# Redesigning a minibinder for ribosomal silencing factor RsfS

The target is ribosomal silencing factor RsfS from Chloroflexota.

Target sequence: MERLKETRLFKLEEAEYHLAGGVALDTLELARHIVETIADKKGENVLLLDIQNISILADYFVIGSTTSERQAKAIVAEIKQEMKQTFDVRPLHIEGEPDSGWVLMDYGDVVVHLLTQEMRDYYDLEDLWQDGRTVVRML

Starting binder: MLPPPDPEPLFYLVYQIYEKLSPVDLDYDDLEEVAEAVLDLYEEKPEAFETNEDFKKIVKEKIEEVR

Predicted structure:
Amino acid sequence: MERLKETRLFKLEEAEYHLAGGVALDTLELARHIVETIADKKGENVLLLDIQNISILADYFVIGSTTSERQAKAIVAEIKQEMKQTFDVRPLHIEGEPDSGWVLMDYGDVVVHLLTQEMRDYYDLEDLWQDGRTVVRML
Amino acid sequence: MLPPPDPEPLFYLVYQIYEKLSPVDLDYDDLEEVAEAVLDLYEEKPEAFETNEDFKKIVKEKIEEVR
């Protein structure tokens, strides 16, 4: 699928990603800001995982639970606005629709997963990535 | 009752599972084929996807079939 070719793995050679990702403050600070944005919009069970040393897909995963399509739309919109205003960064991809129960926002070094709690419990990304380091956990 | 995911996040999930579970090097066409096969099975036999363990087992089986 063309979507996989647009992941971090394939973008590293063609984009200024290396320049932006070379500053530790940019990547972790970006991830922390996303966590705060989700929490401000009343997203639940927000988790920031450091996976830098166990995956080539990203440096950090942000995982949050949504309670409605309307909330998911609001969270996605606010993350986009905050990332542009604060870091001048746009997502590489946004996959899934807010009404599907799972939205993925790909910021290269940081990947955001917004799921309903039911979908989150079923797919259990936390178990798959259990070797990652928990940086933030907000209930 | 498990809600079906949109296809695009499922492709990313299959890729994540591939990195963690597969000893073989698959290309994009293979990963797409795996994701489509998983979705097709879900549409045909949703009862086969009762648990996360069932899902992971099915993904692993489809990866091995594409090889």
């Amino acid at each position: 699928m063309e979507r996989l070719k647009e992941t971090r793995l394939f973008k590293l050679e063609e984009a200024e990603y290396h320049l932006a990702g070379g500053v530790a403050l940019d990547t972790l600070e970006l991830a922390r800001h996303i966590v705060e944005t989700i929490a401000d919009k009343k997203g639940e069970n927000v988790l920031l995982l450091d996976i830098q040393n166990i995956s080539i897909l990203a440096d950090y995963f942000v995982i949050g639970s949504t309670t409605s399509e309307r909330q998911a739309k609001a969270i996605v919109a606010e993350i986009k606005q905050e990332m542009k205003q604060t870091f001048d960064v746009r997502p590489l991809h946004i996959e899934g629709e807010p009404d599907s129960g799972w939205v993925l926002m790909d910021y290269g070094d940081v990947v955001v997963h917004l799921l309903t709690q039911e979908m989150r419990d079923y797919y259990d990304l936390e178990d798959l990535w259990q070797d990652g380091r928990t940086v933030v956990r907000m209930l | 009752m498990l809600p079906p995911p949109d296809p695009e996040p499922l492709f990313y999930l299959v890729y994540q599972i591939y990195e963690k579970l597969s000893p073989v090097d698959l290309d994009y066409d293979d990963l797409e084929e795996v994701a489509e096969a998983v979705l097709d099975l879900y549409e045909e036999k949703p009862e086969a996807f009762e648990t996360n363990e069932d899902f992971k087992k099915i993904v692993k089986e489809k990866i091995e079939e594409v090889r």

Every structure and outcome described here comes from computational prediction, not from measurement.

## Round 1: p.Glu19Arg

Glu19, in the binder's first helix, hydrogen-bonds to the target's Ser55 and Ile56 backbone and rests against its Leu57. Would we expect p.Glu19Arg to bind less well than the starting design?

Yes, weaker binding is predicted, so the starting design remains the current lead. The variant cannot be placed reliably on the target, but arginine probably fails to replace glutamate as a hydrogen-bond acceptor.

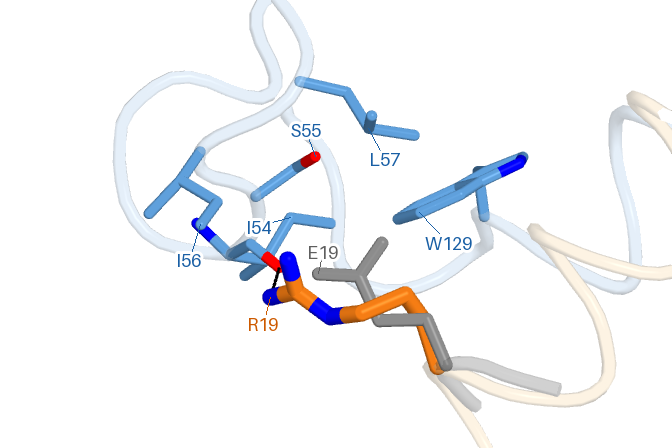
The p.Glu19Arg change, with the old side chain in gray, the new one in orange, and target residues including Ser55, Ile56 and Leu57 in blue. Each close-up shows one of several predicted models, with close polar atoms joined by dashes; the text counts only contacts that most of the models share.

## Round 2: p.Leu2Ile

Leu2, in the binder's opening loop, leans on target Tyr122. Does p.Leu2Ile affect binding?

It doesn't appear to in the prediction, and the change is set aside. Ile2 touches target Glu118 as well as Tyr122, and binder Thr51 gains a backbone hydrogen bond to that tyrosine. The two similarly sized hydrophobic side chains seem to do the same job.

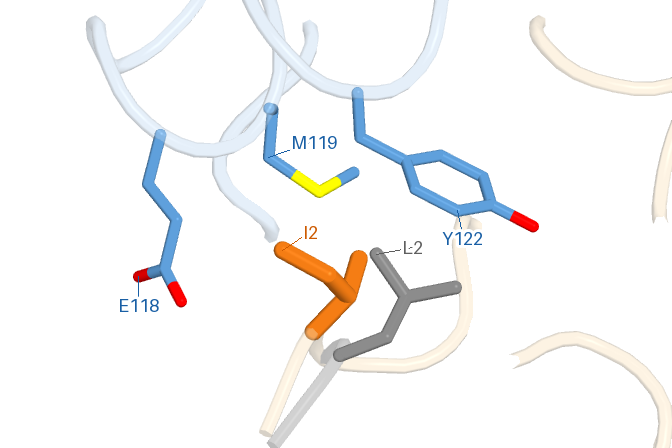
The p.Leu2Ile change beside target Glu118, Met119 and Tyr122.

## Round 3: p.Pro9Ile + p.Leu13Pro

In the first helix, binder Pro9 sits against target Glu95, Gly96 and Trp102, while binder Leu13 meets target Trp102 and Tyr123. If the binder carried p.Pro9Ile + p.Leu13Pro, would binding get stronger?

Yes, it is predicted to get much stronger, and this becomes the current lead. Ile9 contacts target Glu95, Trp102, Val103 and Leu104, and Pro13 stays on Trp102. The binder shifts, bringing its Tyr12 against target Leu57. Isoleucine may fill the hydrophobic surface better, while proline, usually disruptive inside a helix, may alter how this one sits. Neither change can be credited alone.

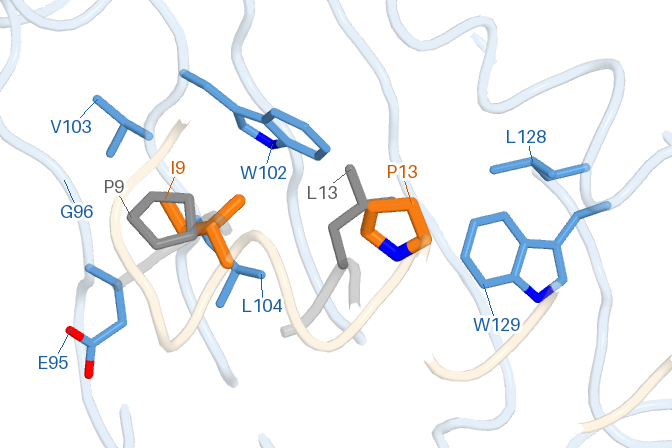
The p.Pro9Ile + p.Leu13Pro changes with target Glu95, Trp102, Val103 and Leu104.

## Round 4: p.Leu2Val + p.Phe55Val

Binder Leu2 now touches target Glu118, Met119 and Tyr122. Phe55, in the binder's third helix, lies against target Tyr122 and Tyr123. Does p.Leu2Val + p.Phe55Val improve binding, or is it a liability?

It is a large predicted liability, and both changes are dropped. No dependable arrangement of the complex emerges. Valine is smaller than either original residue and may leave the target's tyrosines poorly covered, though each change's share is unknown.

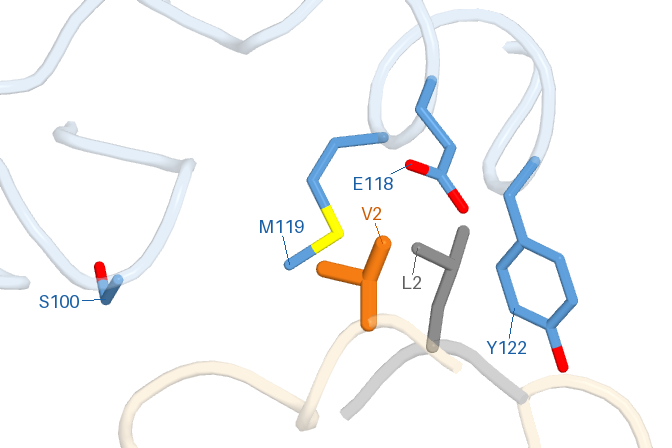
The p.Leu2Val change near target Ser100, Glu118, Met119 and Tyr122.

## Round 5: p.Lys20Arg

Lys20, in the binder's first helix, only grazes target Leu128, Gln130 and Asp131. Does p.Lys20Arg gain or lose affinity relative to the current lead?

It loses a great deal of predicted affinity, so lysine stays. Arg20 hydrogen-bonds to the target's Leu128 backbone, contacts Leu128 and Trp129, and forms a salt bridge with Asp131. However, the binder moves: its Leu2 leaves target Glu118 and Met119, and its Pro5 leaves target Trp102. Accommodating the larger side chain may cost more elsewhere than it earns locally.

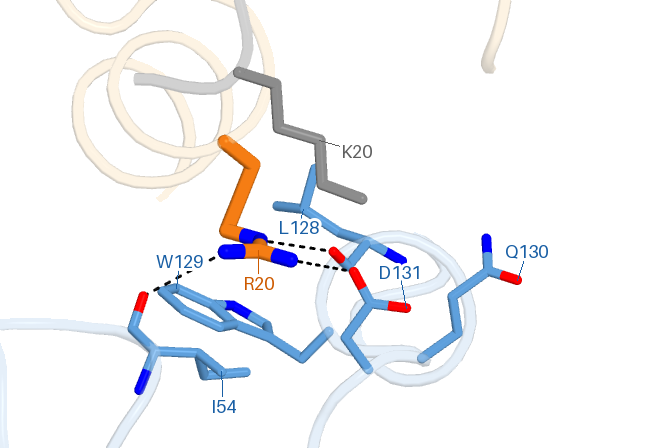
The p.Lys20Arg change with target Leu128, Trp129, Gln130 and Asp131.

## Round 6: p.Phe49Tyr

Phe49, in the loop before the binder's third helix, hydrogen-bonds through its backbone to target Tyr122. Would we expect p.Phe49Tyr to bind less well than the current lead?

No, comparable binding is expected, and the change is not kept. Tyr49 makes the same bond, which a hydroxyl added to the ring has little reason to disturb.

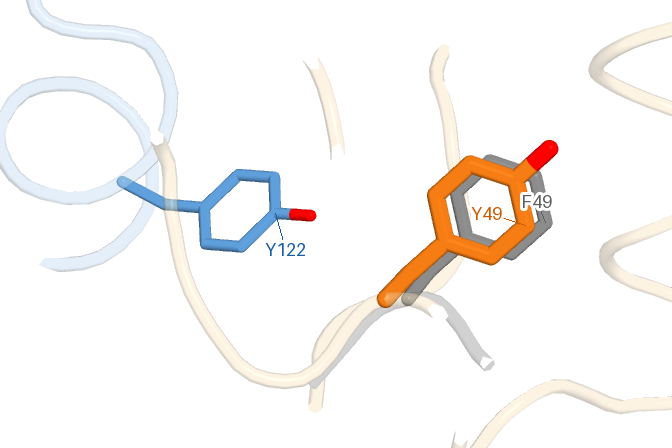
The p.Phe49Tyr change beside target Tyr122.

## Round 7: p.Phe49Tyr + p.Glu50Asp

Next to binder Phe49 and its backbone bond to target Tyr122, binder Glu50 just brushes the same tyrosine. Does p.Phe49Tyr + p.Glu50Asp make a difference to binding?

The prediction suggests not, and the current lead stands. Tyr49 retains the bond and Asp50 remains at the fringe, where shortening an acidic side chain probably matters little.

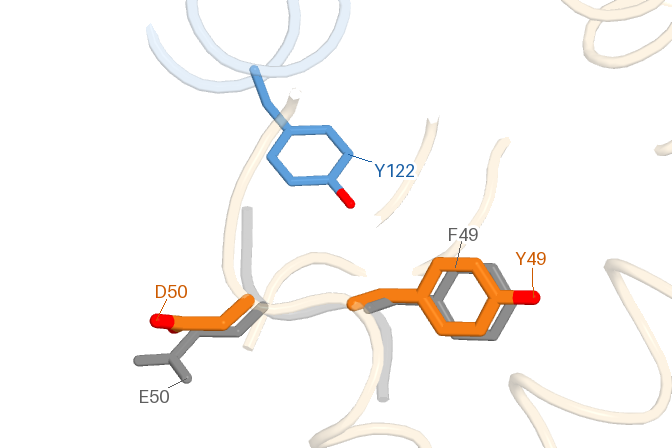
The p.Phe49Tyr + p.Glu50Asp changes beside target Tyr122.

## Round 8: p.Lys56Asn

Lys56, in the binder's third helix, forms a salt bridge with target Asp127. Would binding strengthen with p.Lys56Asn?

No, it is predicted to weaken sharply, and lysine is retained. Asn56 finds no lasting contact, and the binder shifts. Asparagine is shorter and uncharged, so the loss suggests that the salt bridge helps anchor this helix.

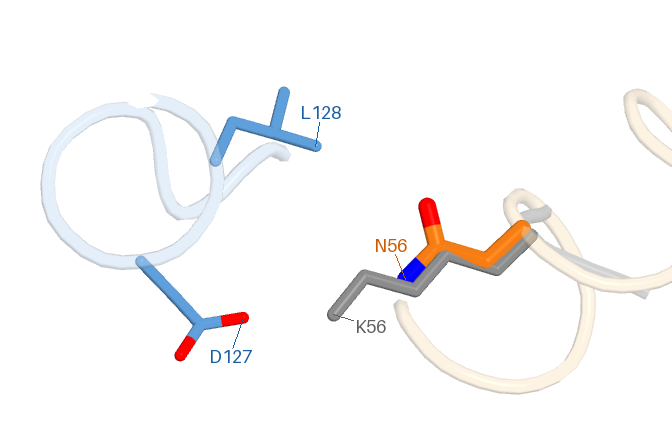
The p.Lys56Asn change near target Asp127 and Leu128.

## Round 9: p.Tyr28Val + p.Phe49Met

Tyr28, in the binder's second helix, rests on target Leu9, while binder Phe49 makes its backbone bond to target Tyr122. Is p.Tyr28Val + p.Phe49Met a help or a liability?

Neither: it is predicted to be neutral and is not carried forward. Val28 has no consistent partner, and Met49 preserves the bond. Target Tyr122 loses a hydrogen bond with binder Thr51 but gains one with binder Tyr42, so the differences may cancel.

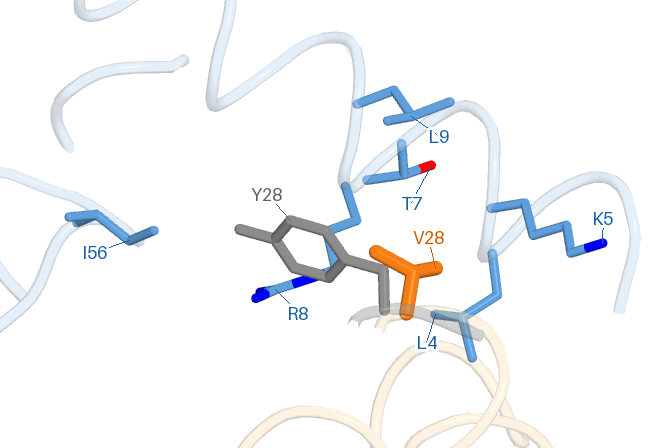
The p.Tyr28Val change with target Leu4, Lys5, Leu9 and Ile56.

## Round 10: p.Gln16Gly

Gln16, in the binder's first helix, touches target Leu128 and Trp129, hydrogen-bonding to the leucine's backbone and to the tryptophan. Does p.Gln16Gly gain or lose affinity?

It gains predicted affinity and becomes the current lead. Gly16 hardly reaches either residue, but binder Leu10 now meets target Tyr123, and binder Pro13 meets target Tyr123 and Leu125. Removing the side chain plausibly lets the helix settle onto this hydrophobic patch, outweighing the lost hydrogen bonds.

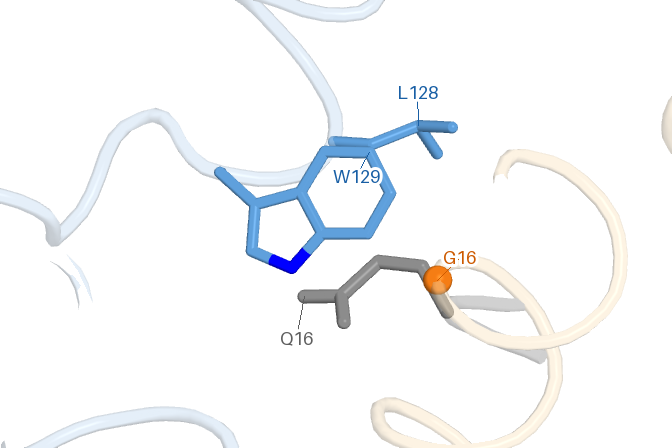
The p.Gln16Gly change beside target Leu128 and Trp129.

## Round 11: p.Glu19Arg

In the current lead, binder Glu19 touches and hydrogen-bonds to target Ser55. Would we expect p.Glu19Arg to bind less well in this setting?

Yes, weaker binding is expected, and glutamate stays. Arg19 turns to the target's Leu128 backbone, Trp129 and Asp131, making a salt bridge with the last. Meanwhile, binder Tyr15 and Tyr28 lose target Ile56. The new partners apparently do not repay the loosened hold on the target's Ser55 loop.

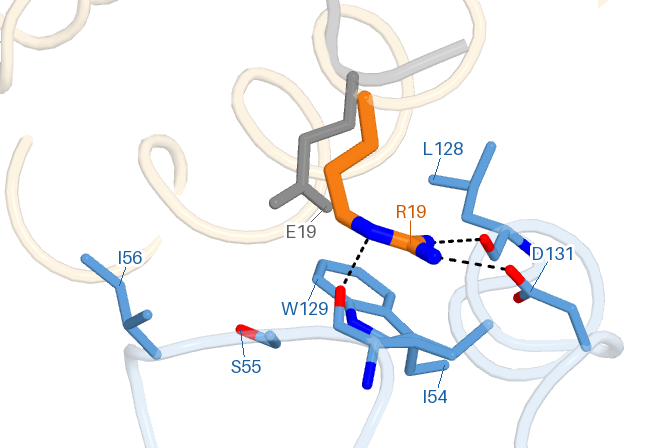
The p.Glu19Arg change with target Ser55, Ile56, Leu128, Trp129 and Asp131.

## Round 12: p.Thr51Trp

Thr51, just before the binder's third helix, makes a backbone hydrogen bond to target Tyr122. Does p.Thr51Trp affect binding?

It seems to: modelled binding weakens greatly, and the change is discarded. Trp51 keeps the bond and presses on target Tyr122 and Tyr123. But binder Phe49 loses its bond to the first tyrosine, and binder Leu10 its contact with the second. The bulky ring may crowd a well-occupied site.

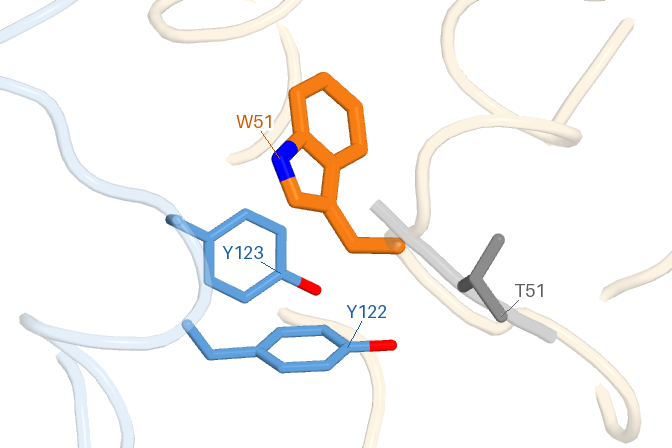
The p.Thr51Trp change at target Tyr122 and Tyr123, with the old binder overlaid on the new pose.

## Round 13: p.Leu2Ile

Leu2, in the binder's opening loop, still lies against target Glu118, Met119 and Tyr122. If the current lead carried p.Leu2Ile, would it bind more strongly?

No, predicted binding stays about the same, so leucine remains. Ile2 has the same partners, again suggesting that either shape fits. Binder Tyr15 and Tyr28 lose target Ile56 at no evident cost, so that loss alone probably does not explain round 11.

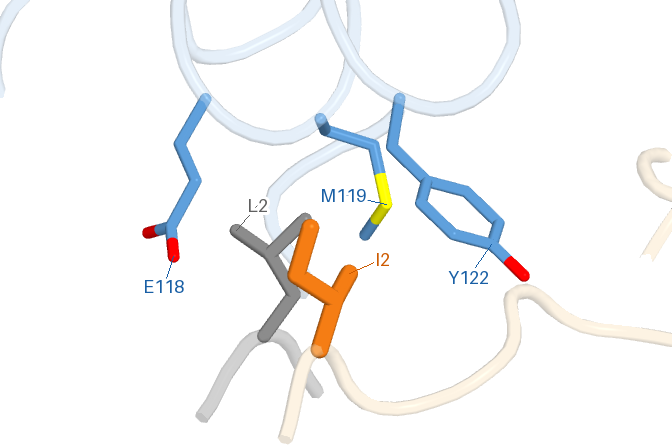
The p.Leu2Ile change with target Glu118, Met119 and Tyr122.

## Round 14: p.Asp6Ser + p.Glu19Arg

Asp6, in the binder's opening loop, hydrogen-bonds to the target's Gly96 backbone but sits near its similarly charged Glu95. Binder Glu19 bonds to target Ser55. Does p.Asp6Ser + p.Glu19Arg improve binding, or is it a liability?

It is a predicted liability and is not adopted. Ser6 lacks the backbone bond and only skims target Glu95, while Arg19 again trades target Ser55 for Leu128, Trp129 and Asp131. The result resembles p.Glu19Arg alone, so any relief of charge repulsion seems insufficient to compensate.

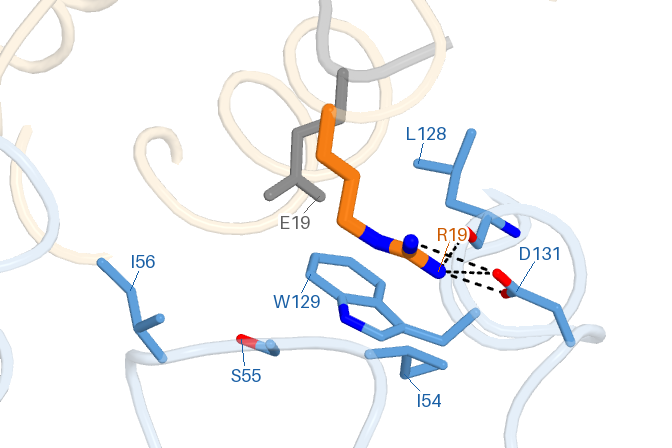
The p.Glu19Arg change among target Ser55, Leu128, Trp129 and Asp131.

## Round 15: p.Glu19Arg + p.Asn52Lys

Binder Glu19 holds target Ser55, while Asn52, in the binder's third helix, hydrogen-bonds to the backbone of target Tyr122 and Tyr123. Does p.Glu19Arg + p.Asn52Lys gain or lose affinity?

Predicted affinity falls steeply, leaving the current lead in place. Arg19 behaves as before. Lys52 gives up the backbone bonds for contact with target Tyr122 and a salt bridge with target Asp124. The drop exceeds that of p.Glu19Arg alone, suggesting that asparagine's compact amide suits this backbone better than a long, charged chain.

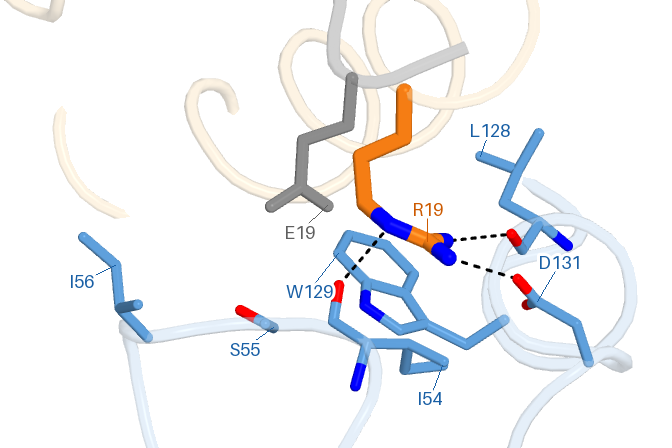
The p.Glu19Arg change near target Ser55, Ile56, Trp129 and Asp131.

## Round 16: p.Pro3Trp + p.Glu50Ile

Both binder loop residues are peripheral: Pro3 grazes target Ser100 and Met119, and Glu50 grazes target Tyr122. Would we expect p.Pro3Trp + p.Glu50Ile to bind less well?

Yes, weaker binding is predicted, and neither change is kept. Trp3 and Ile50 remain just as peripheral, while binder Leu2 loses target Tyr122. The contacts offer no firm explanation, though replacing proline might loosen the opening loop.

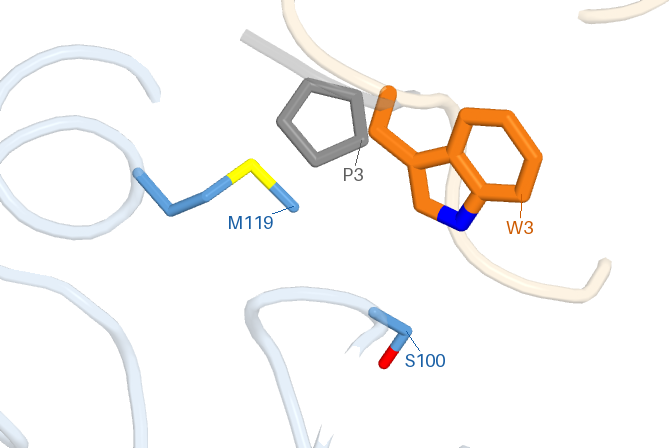
The p.Pro3Trp change near target Ser100 and Met119.

## Round 17: p.Lys20Tyr + p.Phe55Val

Binder Lys20 now rests on target Leu128 and hydrogen-bonds to its backbone, while binder Phe55 covers target Tyr122 and Tyr123. Does p.Lys20Tyr + p.Phe55Val affect binding?

It seems to: computed binding is far weaker, and the pair is rejected. The variant's placement is too uncertain to read contacts from. Its sharing p.Phe55Val with round 4 points toward the missing aromatic ring, but position 20 is also sensitive, so either change could be responsible.

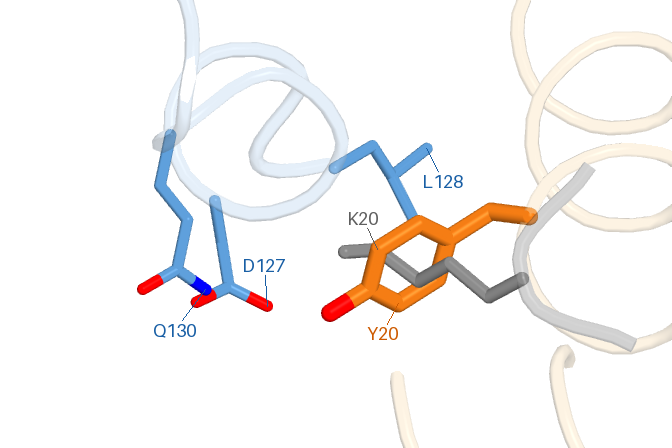
The p.Lys20Tyr change near target Asp127, Leu128 and Gln130, with the variant overlaid on the earlier design's pose.

## The resulting design: p.Pro9Ile + p.Leu13Pro + p.Gln16Gly

The best design overall combines the changes from rounds 3 and 10. It has a confidently modelled interface and is predicted to bind far better than the starting binder.

Final binder: MLPPPDPEILFYPVYGIYEKLSPVDLDYDDLEEVAEAVLDLYEEKPEAFETNEDFKKIVKEKIEEVR

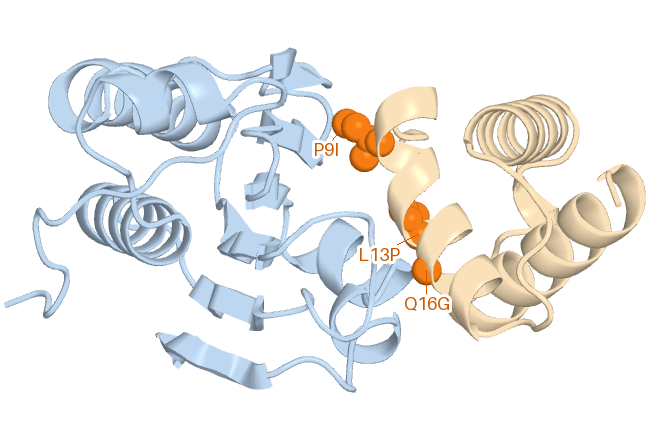
The whole final complex, with the target in pale blue, the binder in pale orange and the changed side chains as orange spheres.

## What RsfS wants from a binder

The predictions favor a first helix that fits closely against the target's hydrophobic surface around Trp102, Leu104, Tyr123 and Leu125. Binder Ile9, Leu10 and Pro13 supply nonpolar contact, and Gly16 appears to make room. Binder Tyr12 adds an aromatic ring against target Leu57, Phe61, Leu104, Val111 and His113.

Target Tyr122 and Tyr123 form another focus. The favored design covers them with an aromatic Phe55, although that residue is never changed alone, and flanks Tyr122 with a hydrophobic residue at position 2, where leucine and isoleucine fare alike. Binder position 49 works through its backbone and tolerates tyrosine or methionine.

Around these patches, the predictions favor specific polar partners: binder Glu19 for target Ser55, binder Lys20 for the target's Leu128 backbone, binder Asn52 for the backbone of the two target tyrosines, and a positive binder Lys56 for target Asp127.

They disfavor arginine at binder positions 19 and 20, tryptophan at 51, asparagine at 56 and probably lysine at 52. On this target, a new salt bridge or a larger side chain can lower predicted affinity, apparently by disturbing the fit of the rest of the binder.